# Reworking a nanobody interface on a Lactobacillaceae response regulator

The target is a response regulator transcription factor from Lactobacillaceae, and the binder is a nanobody.

Target sequence: MKKVFQIMIVDDHPLIIDGLVHMFDTEADFEVVYTAEKSQDGLDFLAKNASIDLIIFDFRIPDMNGYDFAVQLGNLNYNGQAVLLTMVDDSSLLKKMNNIGISNIIFKSESMDKILSDIKEITYHNEAQFRSSISHNDNQFLTETEKIILTRISQGHHISLIALEMNMSSRSVKYRLTGIYSKLGALNRSQAIALAIKKQIIKL

Starting nanobody sequence: QVQLQESGGGLVQPGGSLRLSCAASGTTVGENAMGWYRQAPGKERELVASIFPDGRIRYAESVEGRFTISRDNVKNTLYLQMNSLKPEDTAMYYCRDRNTQSWGQGTQVTVSS

The predicted pose of the binder on its target:
Amino acid sequence: MKKVFQIMIVDDHPLIIDGLVHMFDTEADFEVVYTAEKSQDGLDFLAKNASIDLIIFDFRIPDMNGYDFAVQLGNLNYNGQAVLLTMVDDSSLLKKMNNIGISNIIFKSESMDKILSDIKEITYHNEAQFRSSISHNDNQFLTETEKIILTRISQGHHISLIALEMNMSSRSVKYRLTGIYSKLGALNRSQAIALAIKKQIIKL
Amino acid sequence: QVQLQESGGGLVQPGGSLRLSCAASGTTVGENAMGWYRQAPGKERELVASIFPDGRIRYAESVEGRFTISRDNVKNTLYLQMNSLKPEDTAMYYCRDRNTQSWGQGTQVTVSS
């Protein structure tokens, strides 16, 4: 049988938690195993339980914001996936999150179907890379969506066309580009394309 | 060595009640996300109710208001109180510990006039 991915959700809004749990209730590959309205409760659970594949967390949680929560995940040596689910559209904040290893960001303004689709892509992509790598310490793998975006950018396609083609907002494409640059260690678009071609991640 | 043992199933008239129990060993019911699932003949297994370590409870829409999930952490036992039973509740009922991904062997509930 396929592995069932174990999920923890941390959000101080009960209706958001209920909606996310409901979203996963019909998904055979995913099971929510812990929910917390406080960041510290999530950290306490992780300290006792090592088998969480995916953490979905909010940025604005009163006891400990998402940045501090993400720092504490590193202190606990959490080696699964962490997805920031946020209303916040602040590029400097999102860059800070990328710098501490949080590159999977989904906006709460997206539909539940889109949120689920994005979570599946993040989860299945990392599972495939993990299975194909005997040593999996490489945090810089681009997702298939990210490779497509970067390929289209290298071909000179405008962001608005890429967004339409991929059924995403232009804002979402721009944020994914920021994550792509961070994963590649690139300062800008031209350097990102050059590094990706050099590493054979994309073709031209 | 996780073991989950369901009991309390049986034959009941429509409108009746049953209480299912799931005695657990090798795991701690109060520390894990626990659930009741059911499978009717020819159908896929579906979630009926779940309870999380923090006390959050979820019910399938079809049973909400009629079924109550609970636990006794001292006895290490999960319960499902089923009231106002309908013929469509007829199924094999399974206990699951999500954290260990363990299933019980099931207990049959049959609602028939």

Every structure described here, and every gain, loss or lack of change, is a computed estimate and not a laboratory measurement.

## CDR3 beside V33

The first candidate carries the mutation N99->I, and it is favored by the calculation. Position 99 lies in CDR3 of the nanobody (residues are counted sequentially along each chain, not by an antibody numbering scheme). In the starting design, the binder's N99 rests against the target's V33, while its backbone hydrogen-bonds to the target's Q6. I99 keeps both contacts and also reaches the target's F45. The backbone bond does not depend on the side chain, so the visible difference is the added contact with F45. A plausible inference is that a greasy side chain suits the space between valine and phenylalanine better than a polar amide does. I99 is carried forward, and this design becomes the parent.

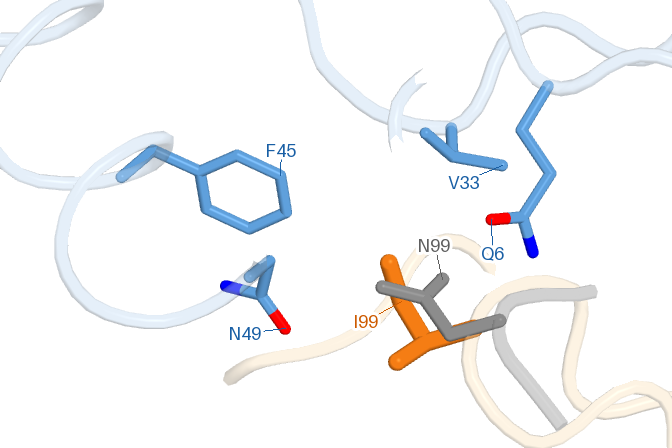
Close-up of N99->I, with the old side chain in gray, the new one in orange and the target's residues, including Q6, V33 and F45, in blue. Each close-up shows one of several predicted models, with close polar atoms joined by dashes; the text counts only contacts that most of the models share.

## The CDR2 arginines and D54

The next candidate tests R56->Y in CDR2, and it is strongly disfavored by the calculation. In the parent, the binder's R56 lies along the target's I17 and forms salt bridges with the target's D18 and E37. Tyrosine is aromatic and can hydrogen-bond, but it has no positive charge to offer those two acids, which is the likeliest reason for the drop. The model finds no placement of this candidate that it trusts, so the new contacts of Y56 cannot be read. The parent stays as it was.

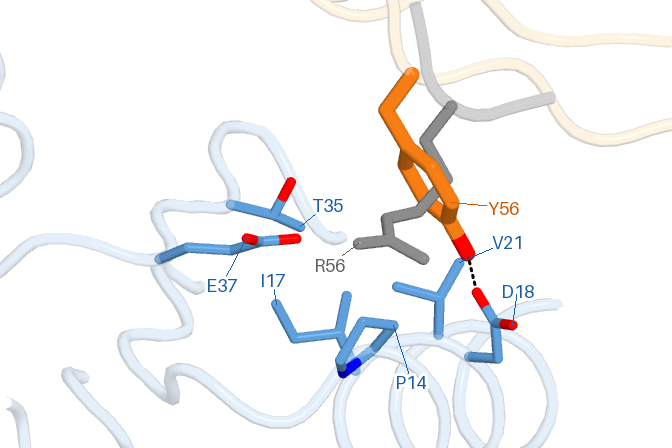
Close-up of R56->Y, with the target's I17, D18 and E37 among the residues drawn.

R58->Y changes the other arginine of CDR2, and this candidate too is strongly disfavored by the calculation. The parent's R58 sits against the target's V21 and H22, hydrogen-bonds to H22 and forms a salt bridge with the target's D25. A tyrosine could in principle still touch V21 and H22, but it cannot pair its charge with D25, and that loss probably matters. Again the model commits to no reliable pose, so this remains an inference from the old contacts alone. R58 is retained.

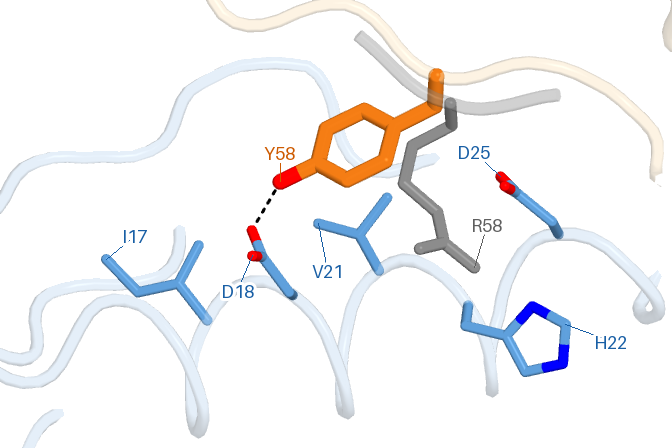
Close-up of R58->Y, with the target's V21, H22 and D25 among the residues drawn.

At position 54, also in CDR2, the mutation D54->Y is strongly disfavored by the calculation. D54 is a small acidic residue whose recorded contact in the parent is a hydrogen bond to the target's T35. Tyrosine is much bulkier and lacks the acid group, so it may fit poorly where a compact, polar side chain has been reaching a threonine. No dependable position is predicted for Y54, and size and lost acidity cannot be separated here. The parent keeps D54.

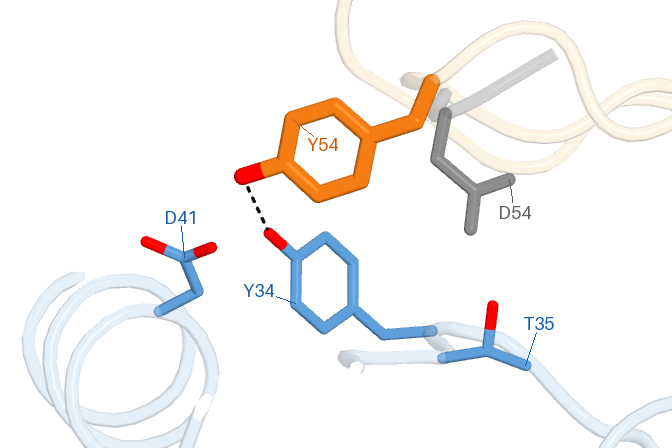
Close-up of D54->Y, with the target's Y34 and T35 among the residues drawn.

R56->K is a gentler change than the tyrosine tried at the same position, since lysine keeps the positive charge. It is nevertheless strongly disfavored by the calculation. The contacts at stake are the same: the target's I17, D18 and E37. Positive charge alone therefore does not appear to be enough. Arginine's broader charged group can make more hydrogen bonds than lysine's single amine, which may be what this acidic patch requires. The candidate's pose is too uncertain to show which contacts K56 would keep, and R56 stays.

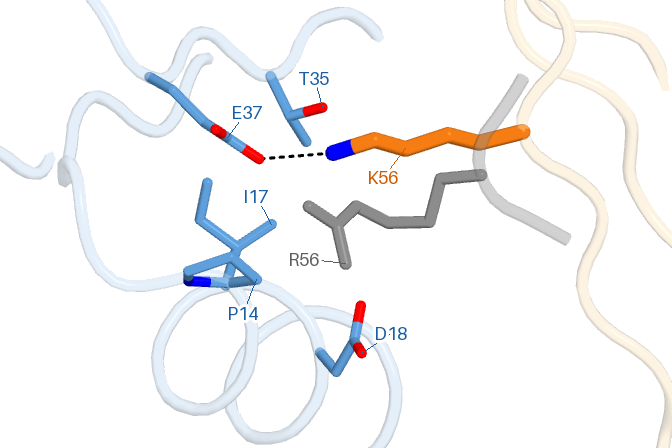
Close-up of R56->K, with the target's I17, D18 and E37 among the residues drawn.

## R96 beside E31

Back in CDR3, the candidate with R96->S is strongly disfavored by the calculation. The parent's R96 lies against the target's E31 and forms a salt bridge with it. Serine is short and uncharged, so it cannot replace that pairing, and the missing charge is the simplest explanation. The neighboring R98 of the binder also pairs with E31 in the starting design, but its presence does not rescue the prediction. No trustworthy pose emerges, and the parent is unchanged.

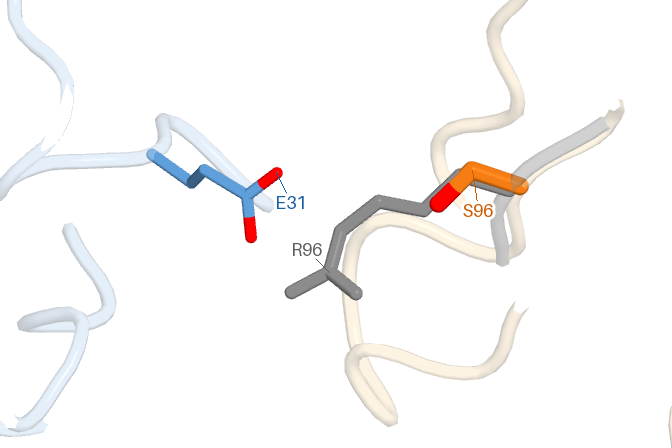
Close-up of R96->S beside the target's E31, with the variant laid onto the earlier design's pose.

## The hydrophobic face of CDR2

F52->L trades an aromatic side chain in CDR2 for a smaller aliphatic one, and the candidate is favored by the calculation. The parent's F52 touches the target's V21, V32, V33 and T35, whereas L52 touches only V21 and V32. Fewer neighbors would not by themselves suggest an improvement. Elsewhere, the binder's R58 now also rests against the target's D25. Perhaps the smaller leucine fits among the valines with less crowding, though the contacts do not prove it. L52 joins I99 in the new parent.

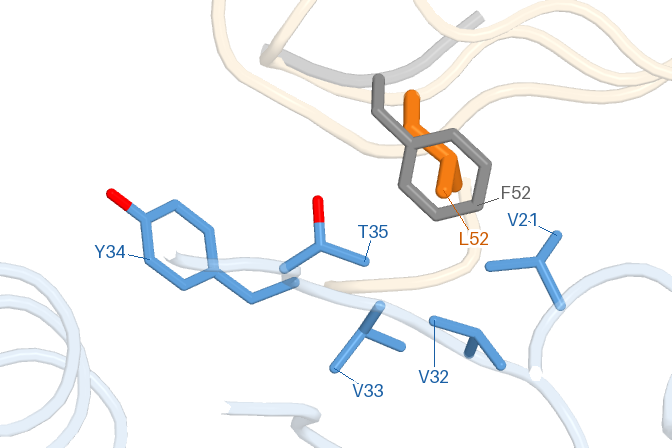
Close-up of F52->L, with the target's V21, V32, V33 and T35 among the residues drawn.

One position along, P53->K is strongly disfavored by the calculation. In the parent, the binder's P53 lies against the aromatic ring of the target's Y34, and K53 largely gives up that contact. Other parts of the interface rearrange as well. The binder gains a hydrogen bond from S50 to the target's D25, a salt bridge from R98 to D25 and a hydrogen bond from Q101 to the target's Q6. It loses the salt bridge from R58 to D25 and the backbone hydrogen bond from I99 to Q6. One inference is that proline's rigid ring suits this spot better than a long, flexible, charged chain. P53 is kept.

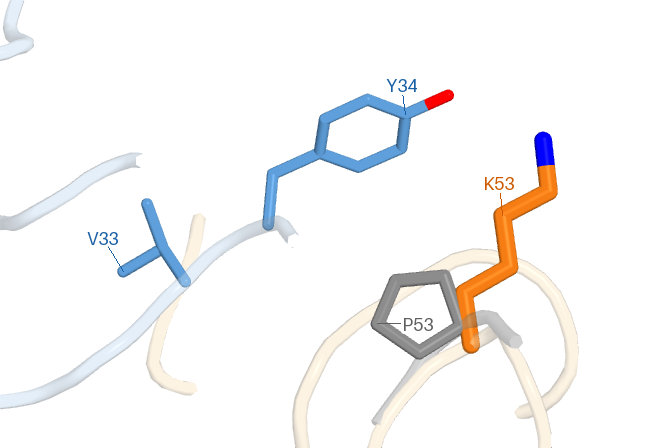
Close-up of P53->K, with the target's V33 and Y34 drawn.

## E31 and its surroundings

R96->S is now tried in the parent that holds I99 and L52, and it is again strongly disfavored by the calculation. This time a position for S96 can be examined, and it makes no lasting contact with the target, so the salt bridge to the target's E31 is gone. The binder's Y37 also loses its hydrogen bond to E31, L47 its contact with the target's D25, and R58 its contact with the target's V21. Some contacts appear in exchange: L52 reaches the target's V33, R58 hydrogen-bonds to the backbone of D25, and I99 touches the target's N49. These do not offset the damage in the prediction. The result fits the earlier inference that E31 calls for a positive charge here, and R96 remains.

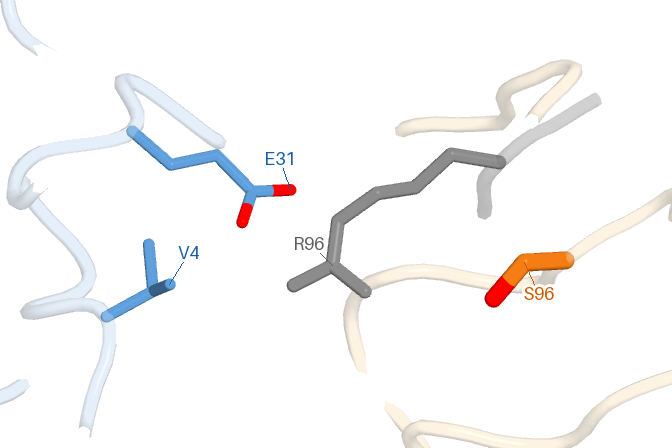
Close-up of R96->S in the updated parent, with the target's V4 and E31 drawn.

## R56 over I17 and D18

R56->Y also returns in the updated parent, where it is once more strongly disfavored by the calculation. In this background, the binder's R56 hydrogen-bonds to the backbone of the target's P14, in addition to lying against I17 and bridging D18 and E37. Tyrosine still brings no charge to the two acids. Its pose is again unreliable, so the changes at positions 99 and 52 have not made the site tolerant of it. The parent stands.

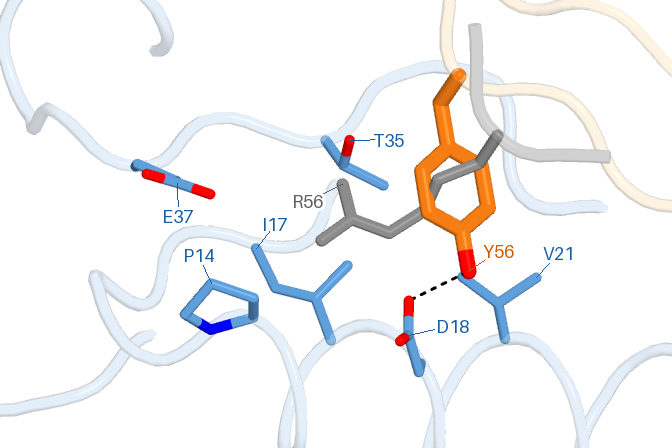
Close-up of R56->Y in the updated parent, with the target's P14, I17, D18 and E37 among the residues drawn.

With R56->S, the side chain becomes small as well as neutral, and the candidate is strongly disfavored by the calculation. Serine can hydrogen-bond, but it is too short to span what arginine spans between P14, I17, D18 and E37 of the target, and it has no charge. The model cannot place it with confidence. R56 is retained.

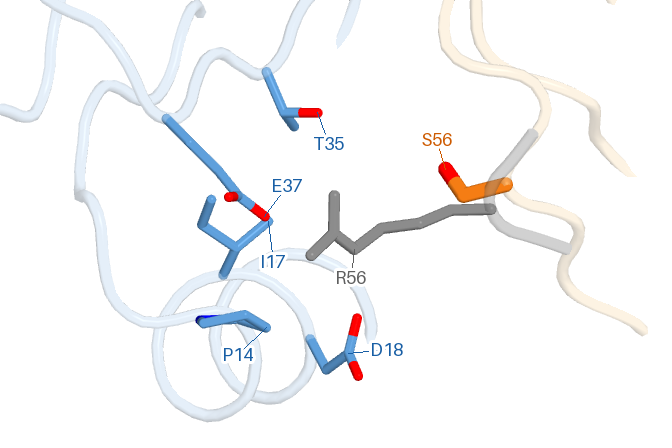
Close-up of R56->S, with the target's P14, I17, D18 and E37 among the residues drawn.

R56->H is strongly disfavored by the calculation too. Histidine is shorter than arginine and mostly uncharged near neutral pH, so it is probably a weak partner for the target's D18 and E37. As with the other replacements at this position, the predicted pose is not firm enough for its contacts to be interpreted. The parent does not change.

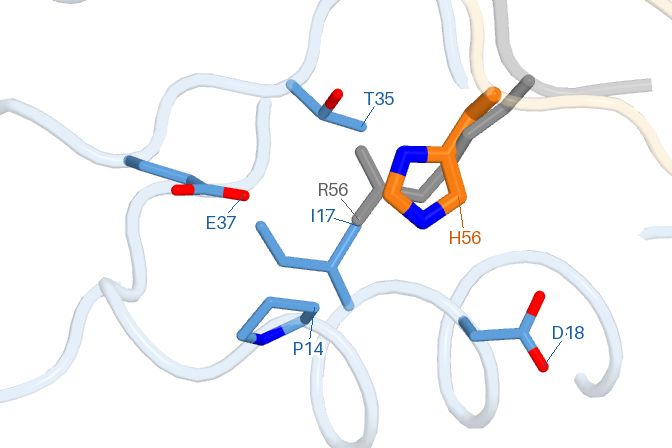
Close-up of R56->H, with the target's P14, I17, D18 and E37 among the residues drawn.

## CDR2 along V32 to T35

D54->E preserves the acid and lengthens the side chain slightly, and this candidate is favored by the calculation. The parent's D54 makes a hydrogen bond to the target's T35. E54 keeps a hydrogen bond to T35, adds one to that residue's backbone, and rests against both T35 and the target's Y34. There is a small cost elsewhere, as the binder's R58 no longer lies against D25 and R96 no longer lies against E31. The extra length of glutamate, with its charge unchanged, plausibly accounts for the fuller contact. E54 is carried forward with I99 and L52.

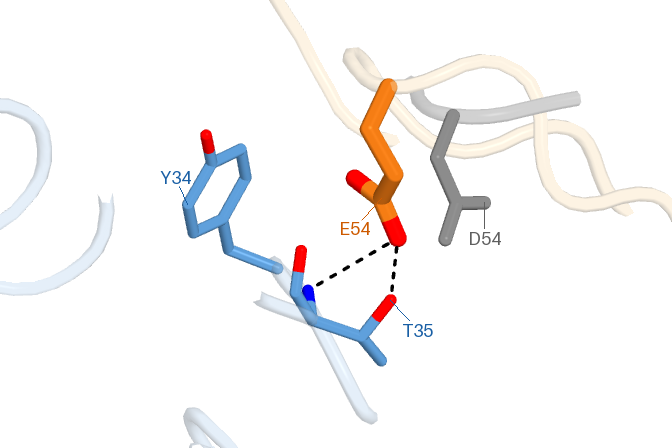
Close-up of D54->E, with the target's Y34 and T35 drawn.

P53->I puts a hydrophobic residue where lysine was tried before, and it is strongly disfavored by the calculation. The contacts do not explain why. I53 still touches the target's Y34 and F45, as P53 does in the parent, and it adds contact with V33 and a backbone-to-backbone hydrogen bond to that residue. The binder's Q101 also gains contact with the target's V4. Like lysine, isoleucine lacks proline's backbone-restraining ring, so a need for rigidity remains possible but unproven. P53 stays.

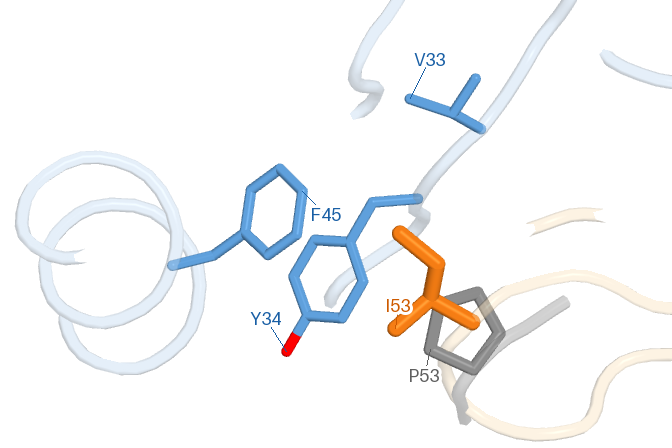
Close-up of P53->I, with the target's V33, Y34 and F45 drawn.

L52->I alters only the branching of a side chain of the same size, yet it is strongly disfavored by the calculation. The parent's L52 lies against the target's V32. I52 leaves V32 for V33 and T35, and the binder's R96 regains its contact with E31. Isoleucine is branched closer to the backbone, which may turn it away from V32, but the contacts alone do not account for so large a drop. L52 is kept.

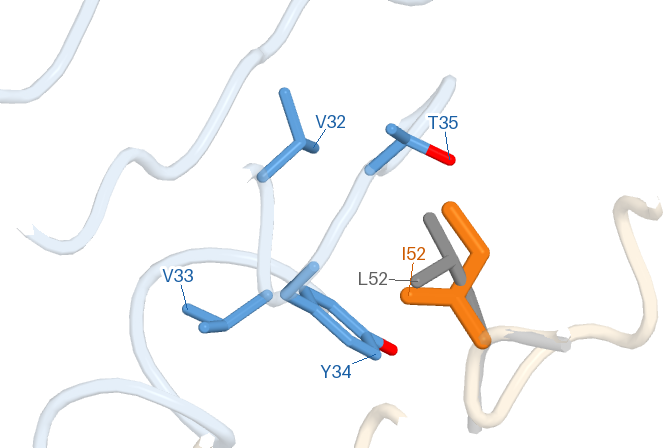
Close-up of L52->I, with the target's V32, V33 and T35 among the residues drawn.

## The assembled interface

The best design overall is the starting nanobody with N99->I/F52->L/D54->E. Together these mutations are strongly favored by the calculation over the starting design, and the predicted interface is a confident one.

Best nanobody sequence: QVQLQESGGGLVQPGGSLRLSCAASGTTVGENAMGWYRQAPGKERELVASILPEGRIRYAESVEGRFTISRDNVKNTLYLQMNSLKPEDTAMYYCRDRITQSWGQGTQVTVSS

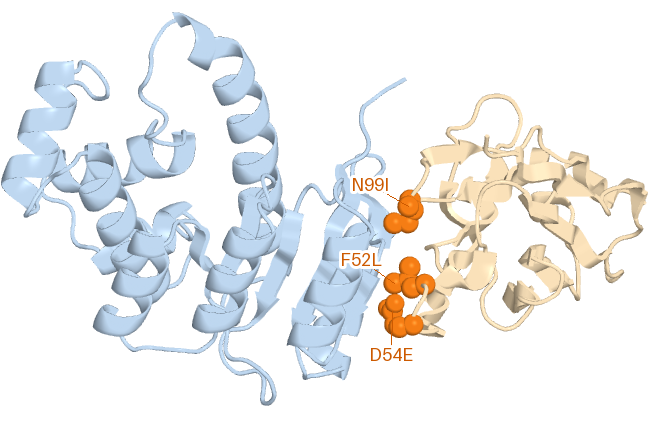
The whole final complex, with the target in pale blue, the binder in pale orange and the side chains that differ from the start shown as orange spheres.

## What this target wants from a binder

The predictions favor a binder that meets the target's acidic residues with arginines. R56 faces D18, R58 faces D25, and R96 faces E31. At position 56, tyrosine, lysine, serine and histidine all fare badly, so neither a positive charge alone nor hydrogen-bonding ability alone appears sufficient. At position 96, serine fails in two parents. At position 58 only tyrosine has been tried, so the case for arginine there is narrower.

Between these charges, the predictions favor well-shaped hydrophobic residues. Isoleucine at position 99 suits V33 and F45 better than asparagine does. Leucine at position 52 is preferred to both phenylalanine and isoleucine, so shape seems to matter as well as greasiness. Proline at position 53, next to Y34, is preferred to lysine and isoleucine, for reasons the contacts do not settle.

At position 54, the predictions favor an acidic side chain long enough to engage T35 fully: glutamate improves on aspartate, while tyrosine does poorly. What to avoid, then, is removing the arginines at positions 56, 58 and 96, placing a bulky aromatic at position 54, or assuming that a similar residue, or one that gains contacts, will do equally well.